# Redesigning a minibinder against a HicB family protein

The target is a HicB family protein from Eubacteriales.

Target sequence: MKKGAYPIILEKTDDGYYVKIPDFGIGTQGETIVDAMEMARDAIGLMGIDLEDDGKQIPEPGSVKVEVEKNNILTLVDIDFLEYRRRVDNKAVKKNCTIPYWMSVEADKKGVNYSRLLQEAIASVLGINKEKC

Starting binder: SKELRSEIVSVMAKIKKISEKGGFSAEELKEIISDISDFKSRRGVDVVVYETRKKGRPPRYILRFSLDDEVFLLRLSKKGAEELKSALEEVESQ

Predicted starting complex, target first:
């Protein structure tokens, strides 16, 4: 499974929110509702790719019956496990390339970061939105 | 219990903030270890720091609290995880 929308339960605490993620049998915390949702998405992504790498199936959304206590919040967090895996599997590799000599000289004078420029150009070609640079 | 759960969340939030600033001071580690030791003295509580290392991908560092059947996860920085893990191991070996 590459995408899912998983139910999570938020319980208000003195310092923020306790988060339950029933399908994975885990919890986490967040300072705000948004932070709690982000922390839950990260925990789900982490657990999902680890299960997949161990040859196990990722739990389907709603695989565990959920009862929400009064005053708790039930919401959904979406996750794209392929996208999550790409983001966390960001191992740098060397790629040999050449550029015109005059270009190398001028780039070096300006302190150009070749690796950063290459990554930005490749991201553009692939249609991937990089976070603010 | 609900009270113990709230206490775990509070300690996790503290650890999260300190880990994000790039590491623990000696005083912060002492306080955190004291809090964790209090939890481990209670029935059904366990605390582990571990890393996920698979297929050559960069490792990630996880703080895991276990309370009976409930598991709480928090991702840590590398430095924070190494410092906390070392401190926890030292206490357990005594």
């Amino acid at each position: 499974m590459k995408k899912g929308a998983y139910p999570i339960i938020l319980e208000k605490t003195d310092d923020g929110y306790y988060v339950k993620i029933p399908d994975f049998g885990i919890g986490t915390q967040g300072e705000t509702i948004v932070d709690a949702m982000e922390m839950a998405r990260d925990a789900i992504g982490l657990m999902g790719i680890d299960l997949e790498d161990d040859g196990k199936q990722i739990p389907e959304p709603g695989s565990v019956k959920v009862e929400v206590e009064k005053n708790n919040i039930l919401t959904l967090v979406d996750i794209d496990f392929l996208e999550y895996r790409r983001r966390v599997d960001n191992k740098a590799v060397k790629k040999n390339c050449t550029i015109p000599y005059w270009m190398s000289v001028e780039a070096d004078k300006k302190g150009v970061n070749y690796s950063r420029l290459l990554q930005e150009a490749i991201a553009s070609v692939l249609g991937i939105n990089k976070e603010k640079c | 219990s609900k009270e113990l759960r709230s206490e775990i969340v509070s300690v996790m939030a503290k650890i999260k903030k300190i880990s994000e600033k790039g590491g623990f001071s000696a005083e912060e580690l002492k306080e955190i270890i004291s809090d964790i030791s209090d939890f481990k003295s209670r029935r059904g509580v366990d605390v582990v720091v571990y890393e996920t290392r698979k297929k050559g991908r960069p490792p990630r560092y996880i703080l895991r609290f276990s309370l009976d059947d409930e598991v709480f996860l928090l991702r840590l920085s590398k430095k924070g995880a190494e410092e906390l893990k070392s401190a926890l191991e030292e206490v357990e070996s005594q």

All structures and binding effects described here come from computation, and none has been measured.

## Round 1: E3R/L73I

We begin with E3R/L73I, which outperforms the starting binder in silico. Position 3, on the binder's first helix, has no lasting target contact with either residue. Position 73 lies on the third strand, where leucine rests against target I26 and M47 and the backbone hydrogen-bonds to G27 and T28. Isoleucine keeps all this and adds target A43. Its branched shape may suit both the strand and this hydrophobic patch, though neither replacement is tested alone. Both enter the template, the leading design on which each new round builds.

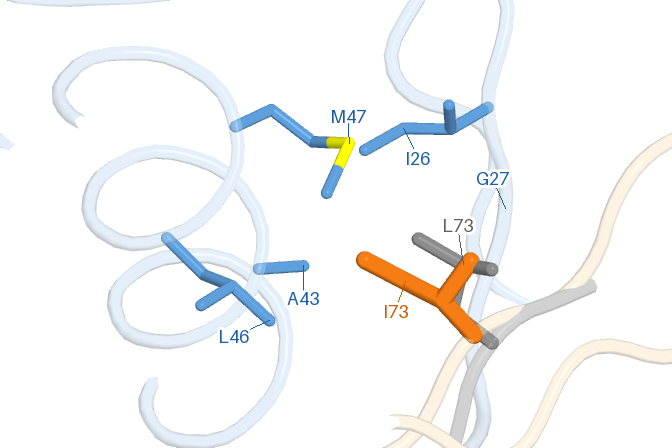
L73I beside target I26, G27, A43, L46 and M47, with the old side chain gray, the new one orange and target residues blue. Throughout, dashed lines are the polar contacts of just the one model drawn; the text counts only contacts that most of the models share.

## Round 2: M12R/E70R

M12R/E70R is predicted to be very harmful. In the template, M12 on the first helix lies against target Q29, and E70 on the third strand hydrogen-bonds to target Y18. The variant cannot be placed reliably on the target. Long, positive side chains may fit poorly at either site, but we cannot tell which, and we keep the template.

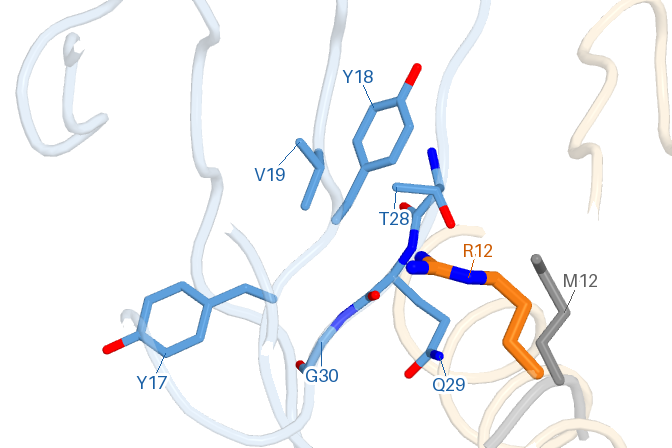
M12R laid onto the earlier design's pose, near target Y17, Y18, T28 and Q29.

## Round 3: V9H/M12N/R57D

With V9H/M12N/R57D, we expect a much weaker binder. The template's V9 and M12 cover target Y18 and Q29, while R57, in a loop, forms a salt bridge with target D53. The variant makes the helix face more polar and reverses the loop residue's charge. Without a trustworthy model of the complex, the cause stays open, and all three replacements are dropped.

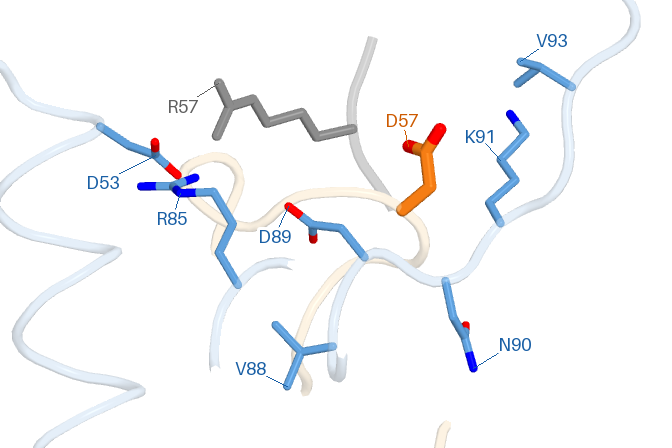
R57D laid onto the earlier design's pose, near target D53, R85, D89 and K91.

## Round 4: R57K/I73A

R57K/I73A underperforms in silico by a wide margin, and its placement is uncertain. Lysine preserves the positive charge that faces target D53. Alanine, however, removes most of the side chain that meets target I26, A43 and M47. An unfilled hydrophobic patch is the likelier explanation, though the pair cannot prove it. The template stands.

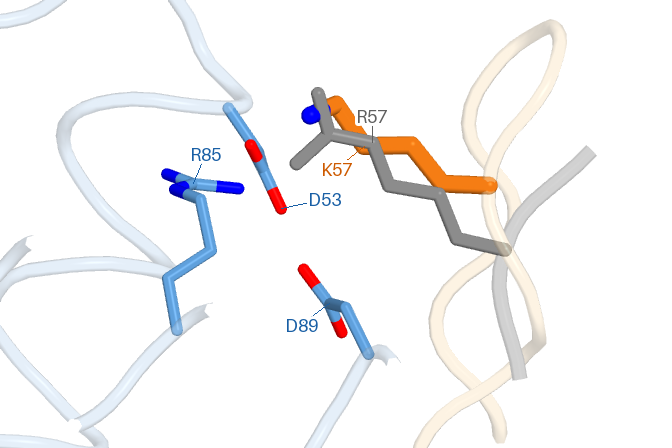
R57K with target D53, R85 and D89.

## Round 5: R60E/E70A

R60E/E70A is predicted to be harmless, but brings no gain and is not kept. R60, on the binder's second strand, forms salt bridges with target D50, D53 and D89 while lying near the positive R85. Glutamate gives these up, retains contact with target L46 and pairs with K91. Meanwhile, A70 loses the hydrogen bond to target Y18. Perhaps the mixed charges around position 60 allow either sign.

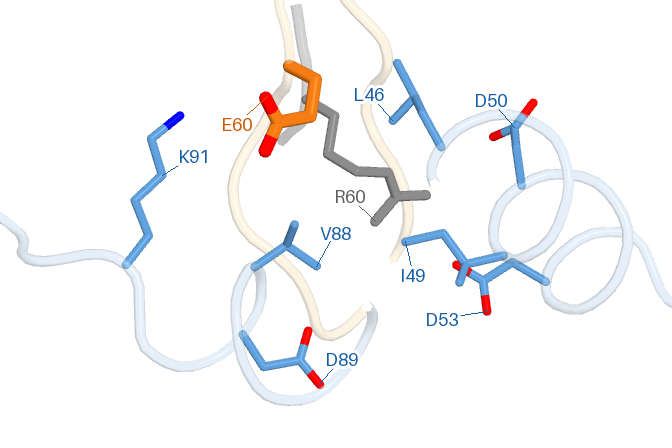
R60E among target L46, D50, D53, D89 and K91.

## Round 6: T52R

On its own, T52R performs about as well as the template in silico. Threonine, on the first strand, rests against target D50. Arginine adds a hydrogen bond to that residue's backbone and salt bridges with target D50 and D54, while binder R60 loses its bridge to D89. That trade may cancel the benefit, and T52 stays.

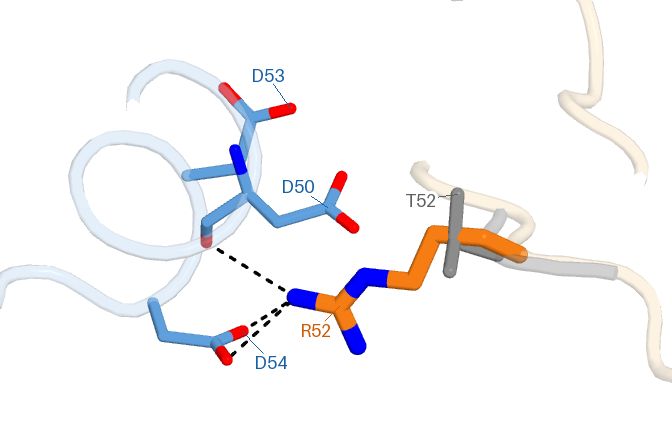
T52R beside target D50, D53 and D54.

## Round 7: R57K/I62T

We expect a weaker binder from R57K/I62T. K57 maintains the salt bridge with target D53, though it nestles less closely. On the second strand, I62 leans on target L46, which the smaller, polar threonine hardly reaches. Binder R60 also loses its bridge to target D89. Reduced hydrophobic contact is a plausible cause, and the pair is set aside.

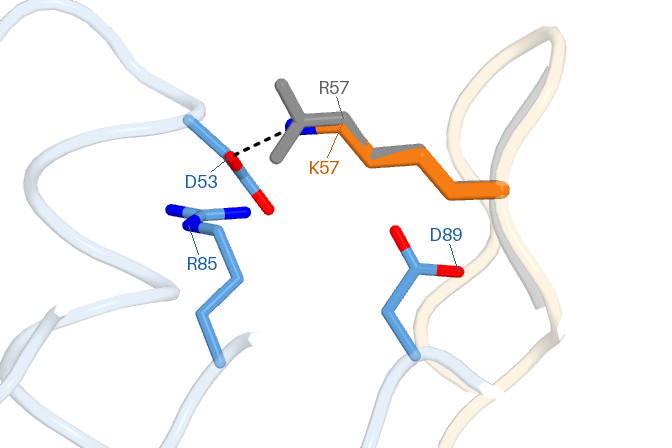
R57K near target D53, R85 and D89.

## Round 8: M12E/V71Y/F72Y

The combination M12E/V71Y/F72Y is predicted to be strongly harmful. In the template, M12 touches target Q29, V71 pairs its backbone with target G27, and F72 lies over Y18 and G27. No dependable arrangement emerges for the variant. Adjacent tyrosines could crowd the paired strands, or charge at position 12 could be unwelcome. The template is unchanged.

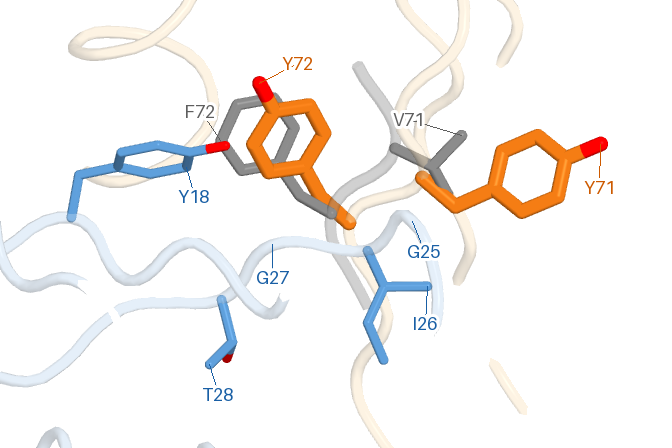
V71Y and F72Y beside target Y18, G25, I26, G27 and T28.

## Round 9: A13N/R57K/S77E

A13N/R57K/S77E outperforms the template in silico. On the first helix, A13 only grazes target Q29 and E31, whereas asparagine settles against E31. K57 preserves arginine's contacts with target D53. In a loop, S77 has no regular partner, but glutamate forms a salt bridge with target K91. The added polar contacts may explain the gain, although none is isolated. All three replacements join the template.

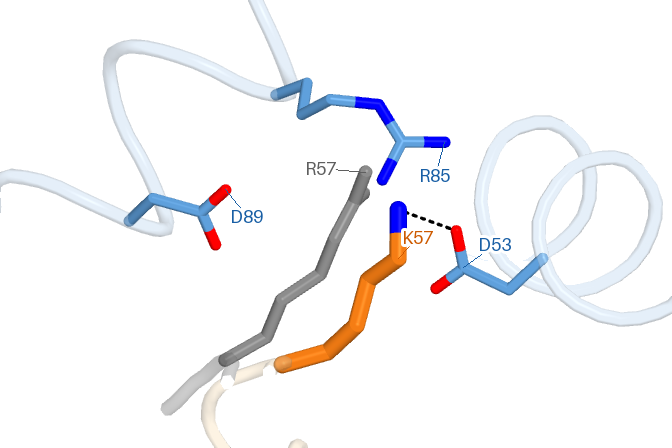
R57K alongside target D53, R85 and D89.

## Round 10: V9Y/N13R/R60Y

V9Y/N13R/R60Y is expected to be a weaker binder. R13 gains salt bridges with target D15 and E31, and Y60 trades its bridge to target D53 for hydrogen bonds to D50 and D53. But Y9 loses valine's contact with target Y17, and binder R5, S6 and S10 lose their polar links to target E11, D14 and D15. Larger side chains may be unseating the helix, so new contacts need not mean a net gain. We retain the template.

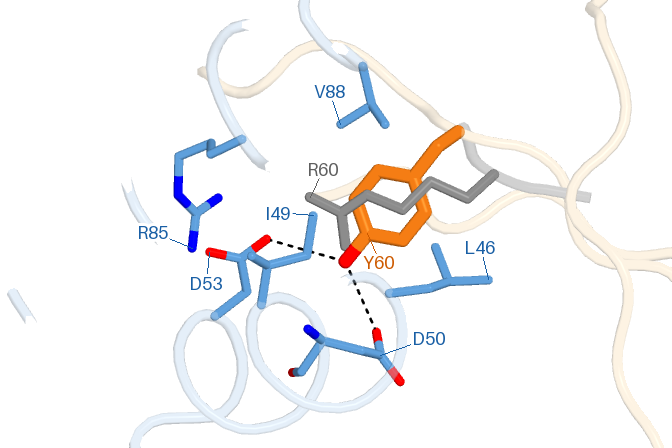
R60Y among target L46, I49, D50 and D53.

## Round 11: T52R

In the updated template, T52R is predicted to be neutral. Threonine just brushes target D50, while arginine bonds to its backbone and bridges to D50 and D54. This time no other contact is lost, so the earlier trade cannot be the whole explanation. Taking charged groups out of water may cost as much as pairing them returns. T52 remains.

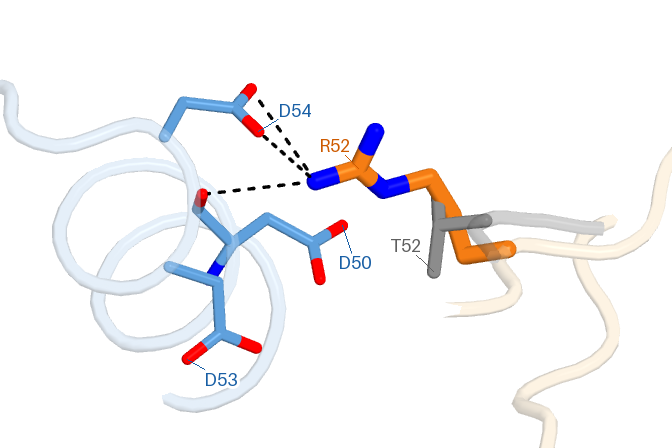
T52R facing target D50, D53 and D54.

## Round 12: F72M

With F72M alone, we expect a much stronger binder. Phenylalanine on the third strand rests on target Y18, and methionine lies against both Y18 and G27. Binder E77 loses its salt bridge with target K91. The contacts say little about why the gain is so large, since phenylalanine also touches G27 in an earlier template. A flexible hydrophobic chain may fit beside the paired strands better than a rigid ring. M72 enters the template.

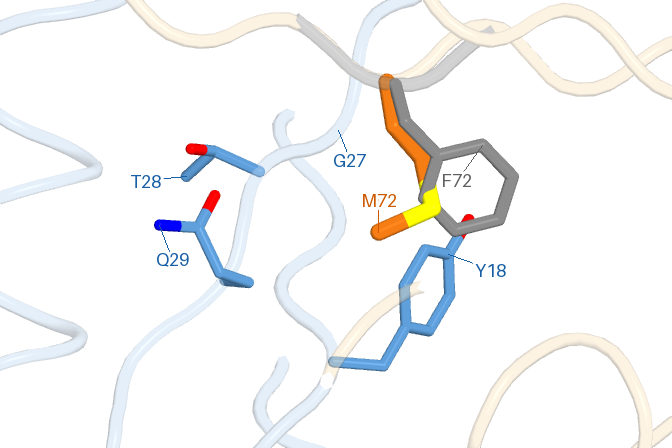
F72M against target Y18, G27, T28 and Q29.

## Round 13: T52R/D68G

T52R/D68G matches the template in silico. R52 again bridges to target D50 and D54, which threonine cannot do, while loop position 68 stays clear of the target with either residue. Binder K57 and I62 lose close contact with target D53 and L46, respectively, possibly offsetting any benefit. Neither replacement is adopted.

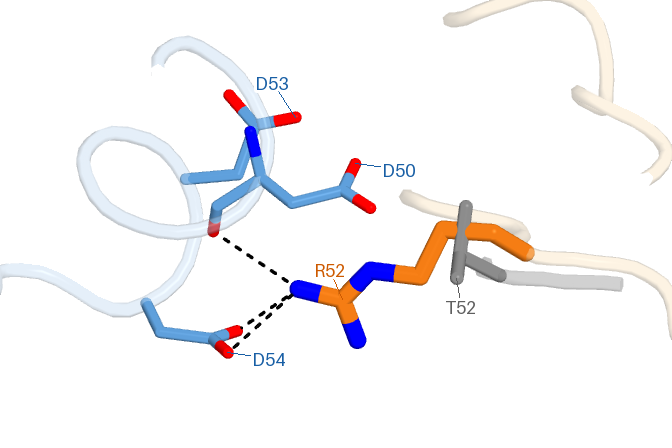
T52R with target D50, D53 and D54.

## Round 14: K16H/T52R/K54R

K16H/T52R/K54R is predicted to make little difference. On the first helix, H16 keeps lysine's contact with target M39 but loses the salt bridge to D35. R52 pairs with target D50 and D54, and loop residue 54 switches its bridge from target D54 to D53 and D89. Binder K57 lets go of D53. The positive side chains appear to be exchanging acidic partners, and the template stays.

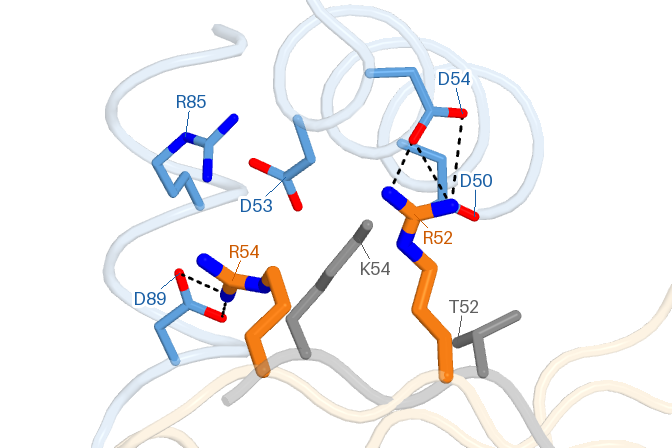
K54R and T52R near target D50, D53, D54, R85 and D89.

## Round 15: E70M/V71M/M72S

In silico, E70M/V71M/M72S falls far below the template, and the binder shifts on the target. M70 meets target G25, where glutamate only skims Y18. M71 loses valine's backbone hydrogen bond to target G27, and S72 loses methionine's contacts with Y18 and G27. Several links from the first helix disappear too. This suggests that the third strand helps position the whole binder. None of these replacements is kept.

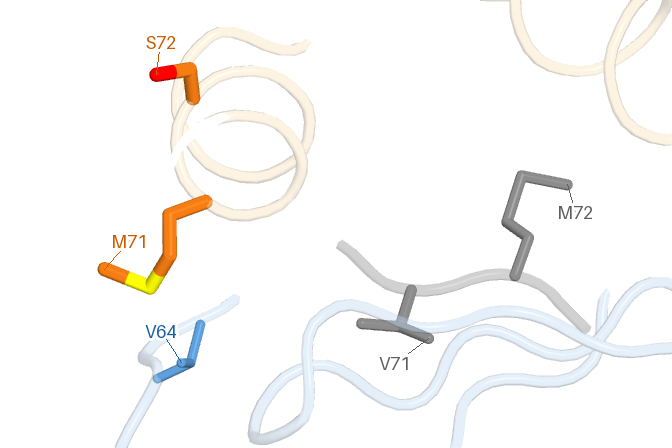
M72S and V71M, with the old binder laid onto the new pose and target V64 drawn.

## Round 16: S41E/E89D

S41E/E89D is predicted to be harmless. These positions, on the binder's second and third helices, have no consistent target contact before or after, which probably explains the flat result. Binder K57 gains a salt bridge with target D89 and sits less snugly against D53. We leave the template as it is.

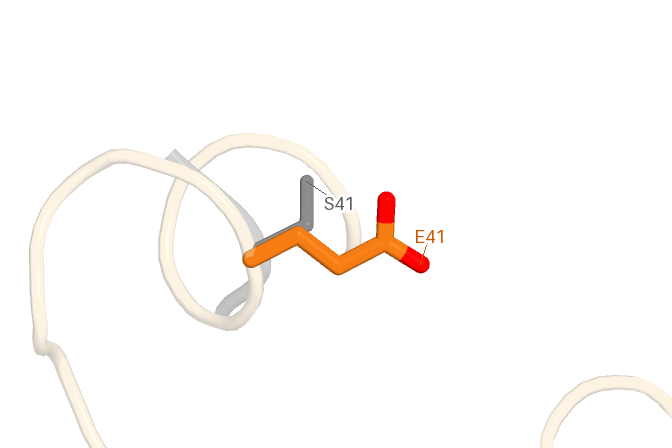
S41E, with no target residue close enough to be drawn.

## Round 17: K57D

K57D performs on a par with the template in silico. Lysine bridges to target D53, close to the positive R85, whereas aspartate makes only glancing contact with target K91. Binder K54 also loses its bridge to target D54. These loop charges therefore seem dispensable, which points toward the helix replacements as the trouble in round 3. With no gain, K57 stays.

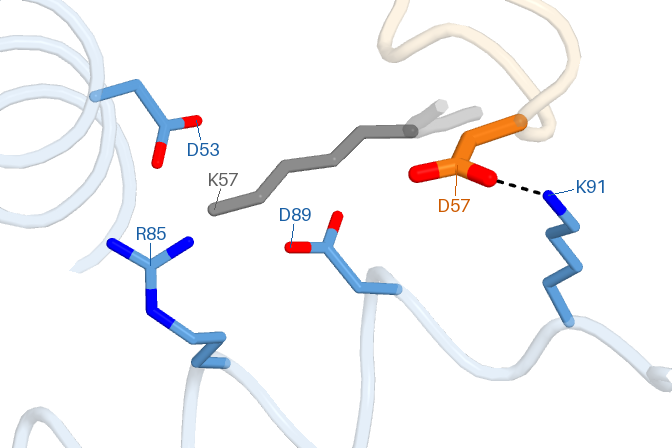
K57D near target D53, R85, D89 and K91.

## Round 18: K17R/S37R

For K17R/S37R, we expect neither a stronger nor a weaker binder. On the first helix, R17 preserves lysine's salt bridge with target E31, though it lies less closely against it. Position 37, on the second helix, does not engage the target with either residue. The interface chemistry changes little, and the template is retained.

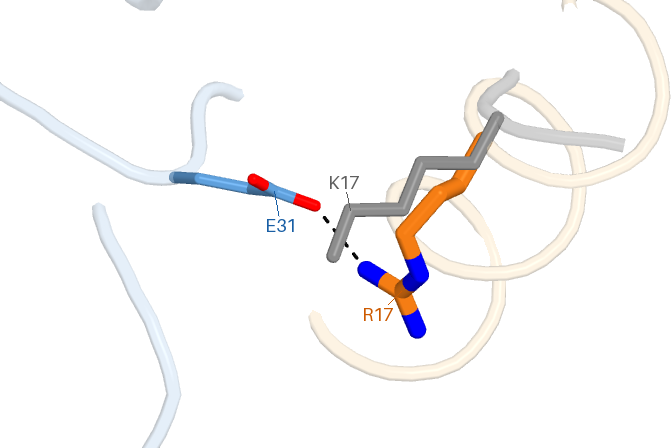
K17R beside target E31.

## Round 19: T52R

T52R is once more predicted to be neutral. Arginine replaces threonine's faint contact with salt bridges to target D50 and D54. Binder K57 gains a bridge to target D89 but loosens against D53, and binder I62 leaves target L46. Extra charge pairing again brings no computed advantage, so threonine stays.

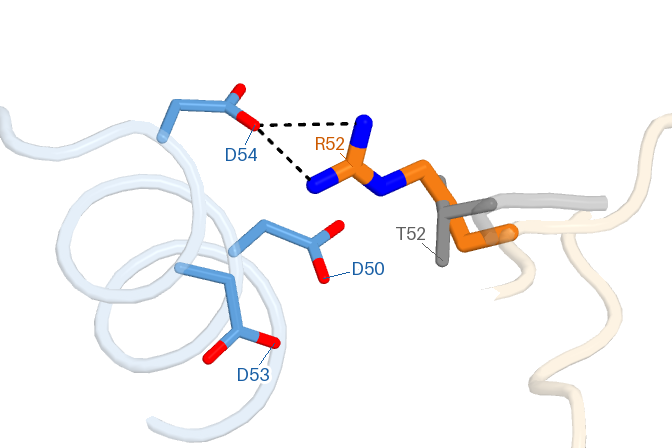
T52R next to target D50, D53 and D54.

## What this target wants from a binder

The best design is the template from round 12, carrying E3R/A13N/R57K/F72M/L73I/S77E. Its interface is modelled with confidence, and it is expected to be a much stronger binder than the starting design.

Final binder: SKRLRSEIVSVMNKIKKISEKGGFSAEELKEIISDISDFKSRRGVDVVVYETRKKGKPPRYILRFSLDDEVMILRLEKKGAEELKSALEEVESQ

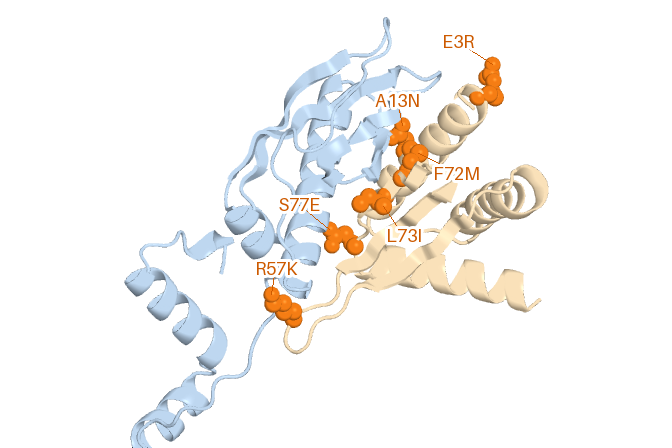
The whole final complex, with the target pale blue, the binder pale orange and side chains that differ from the start as orange spheres.

Above all, the predictions favor a third strand whose residues 71 and 73 pair through their backbones with target G27. They favor methionine at 72, against target Y18, which is the only gain traced to a single replacement. They also favor isoleucine at 73, against target I26, A43 and M47, and at 62, near target L46. Designs with tyrosines at 71 and 72, serine at 72, alanine at 73 or threonine at 62 fare worse, although each also carries other replacements.

On the first helix, the predictions favor keeping V9 and M12 against target Y18 and Q29, with N13 beside E31. Every design that alters position 9 or 12 underperforms in silico, always in combination. Around this center, binder R5, K16, K17 and R75 complement target E11, D35, E31 and D42, respectively.

Binder positions 52, 54, 57 and 60 face a largely acidic patch, yet extra salt bridges there bring no clear predicted gain, and charge reversals at 57 or 60 can be tolerated. The predictions favor preserving the strand pairing and refining the hydrophobic fit around it over adding more charge.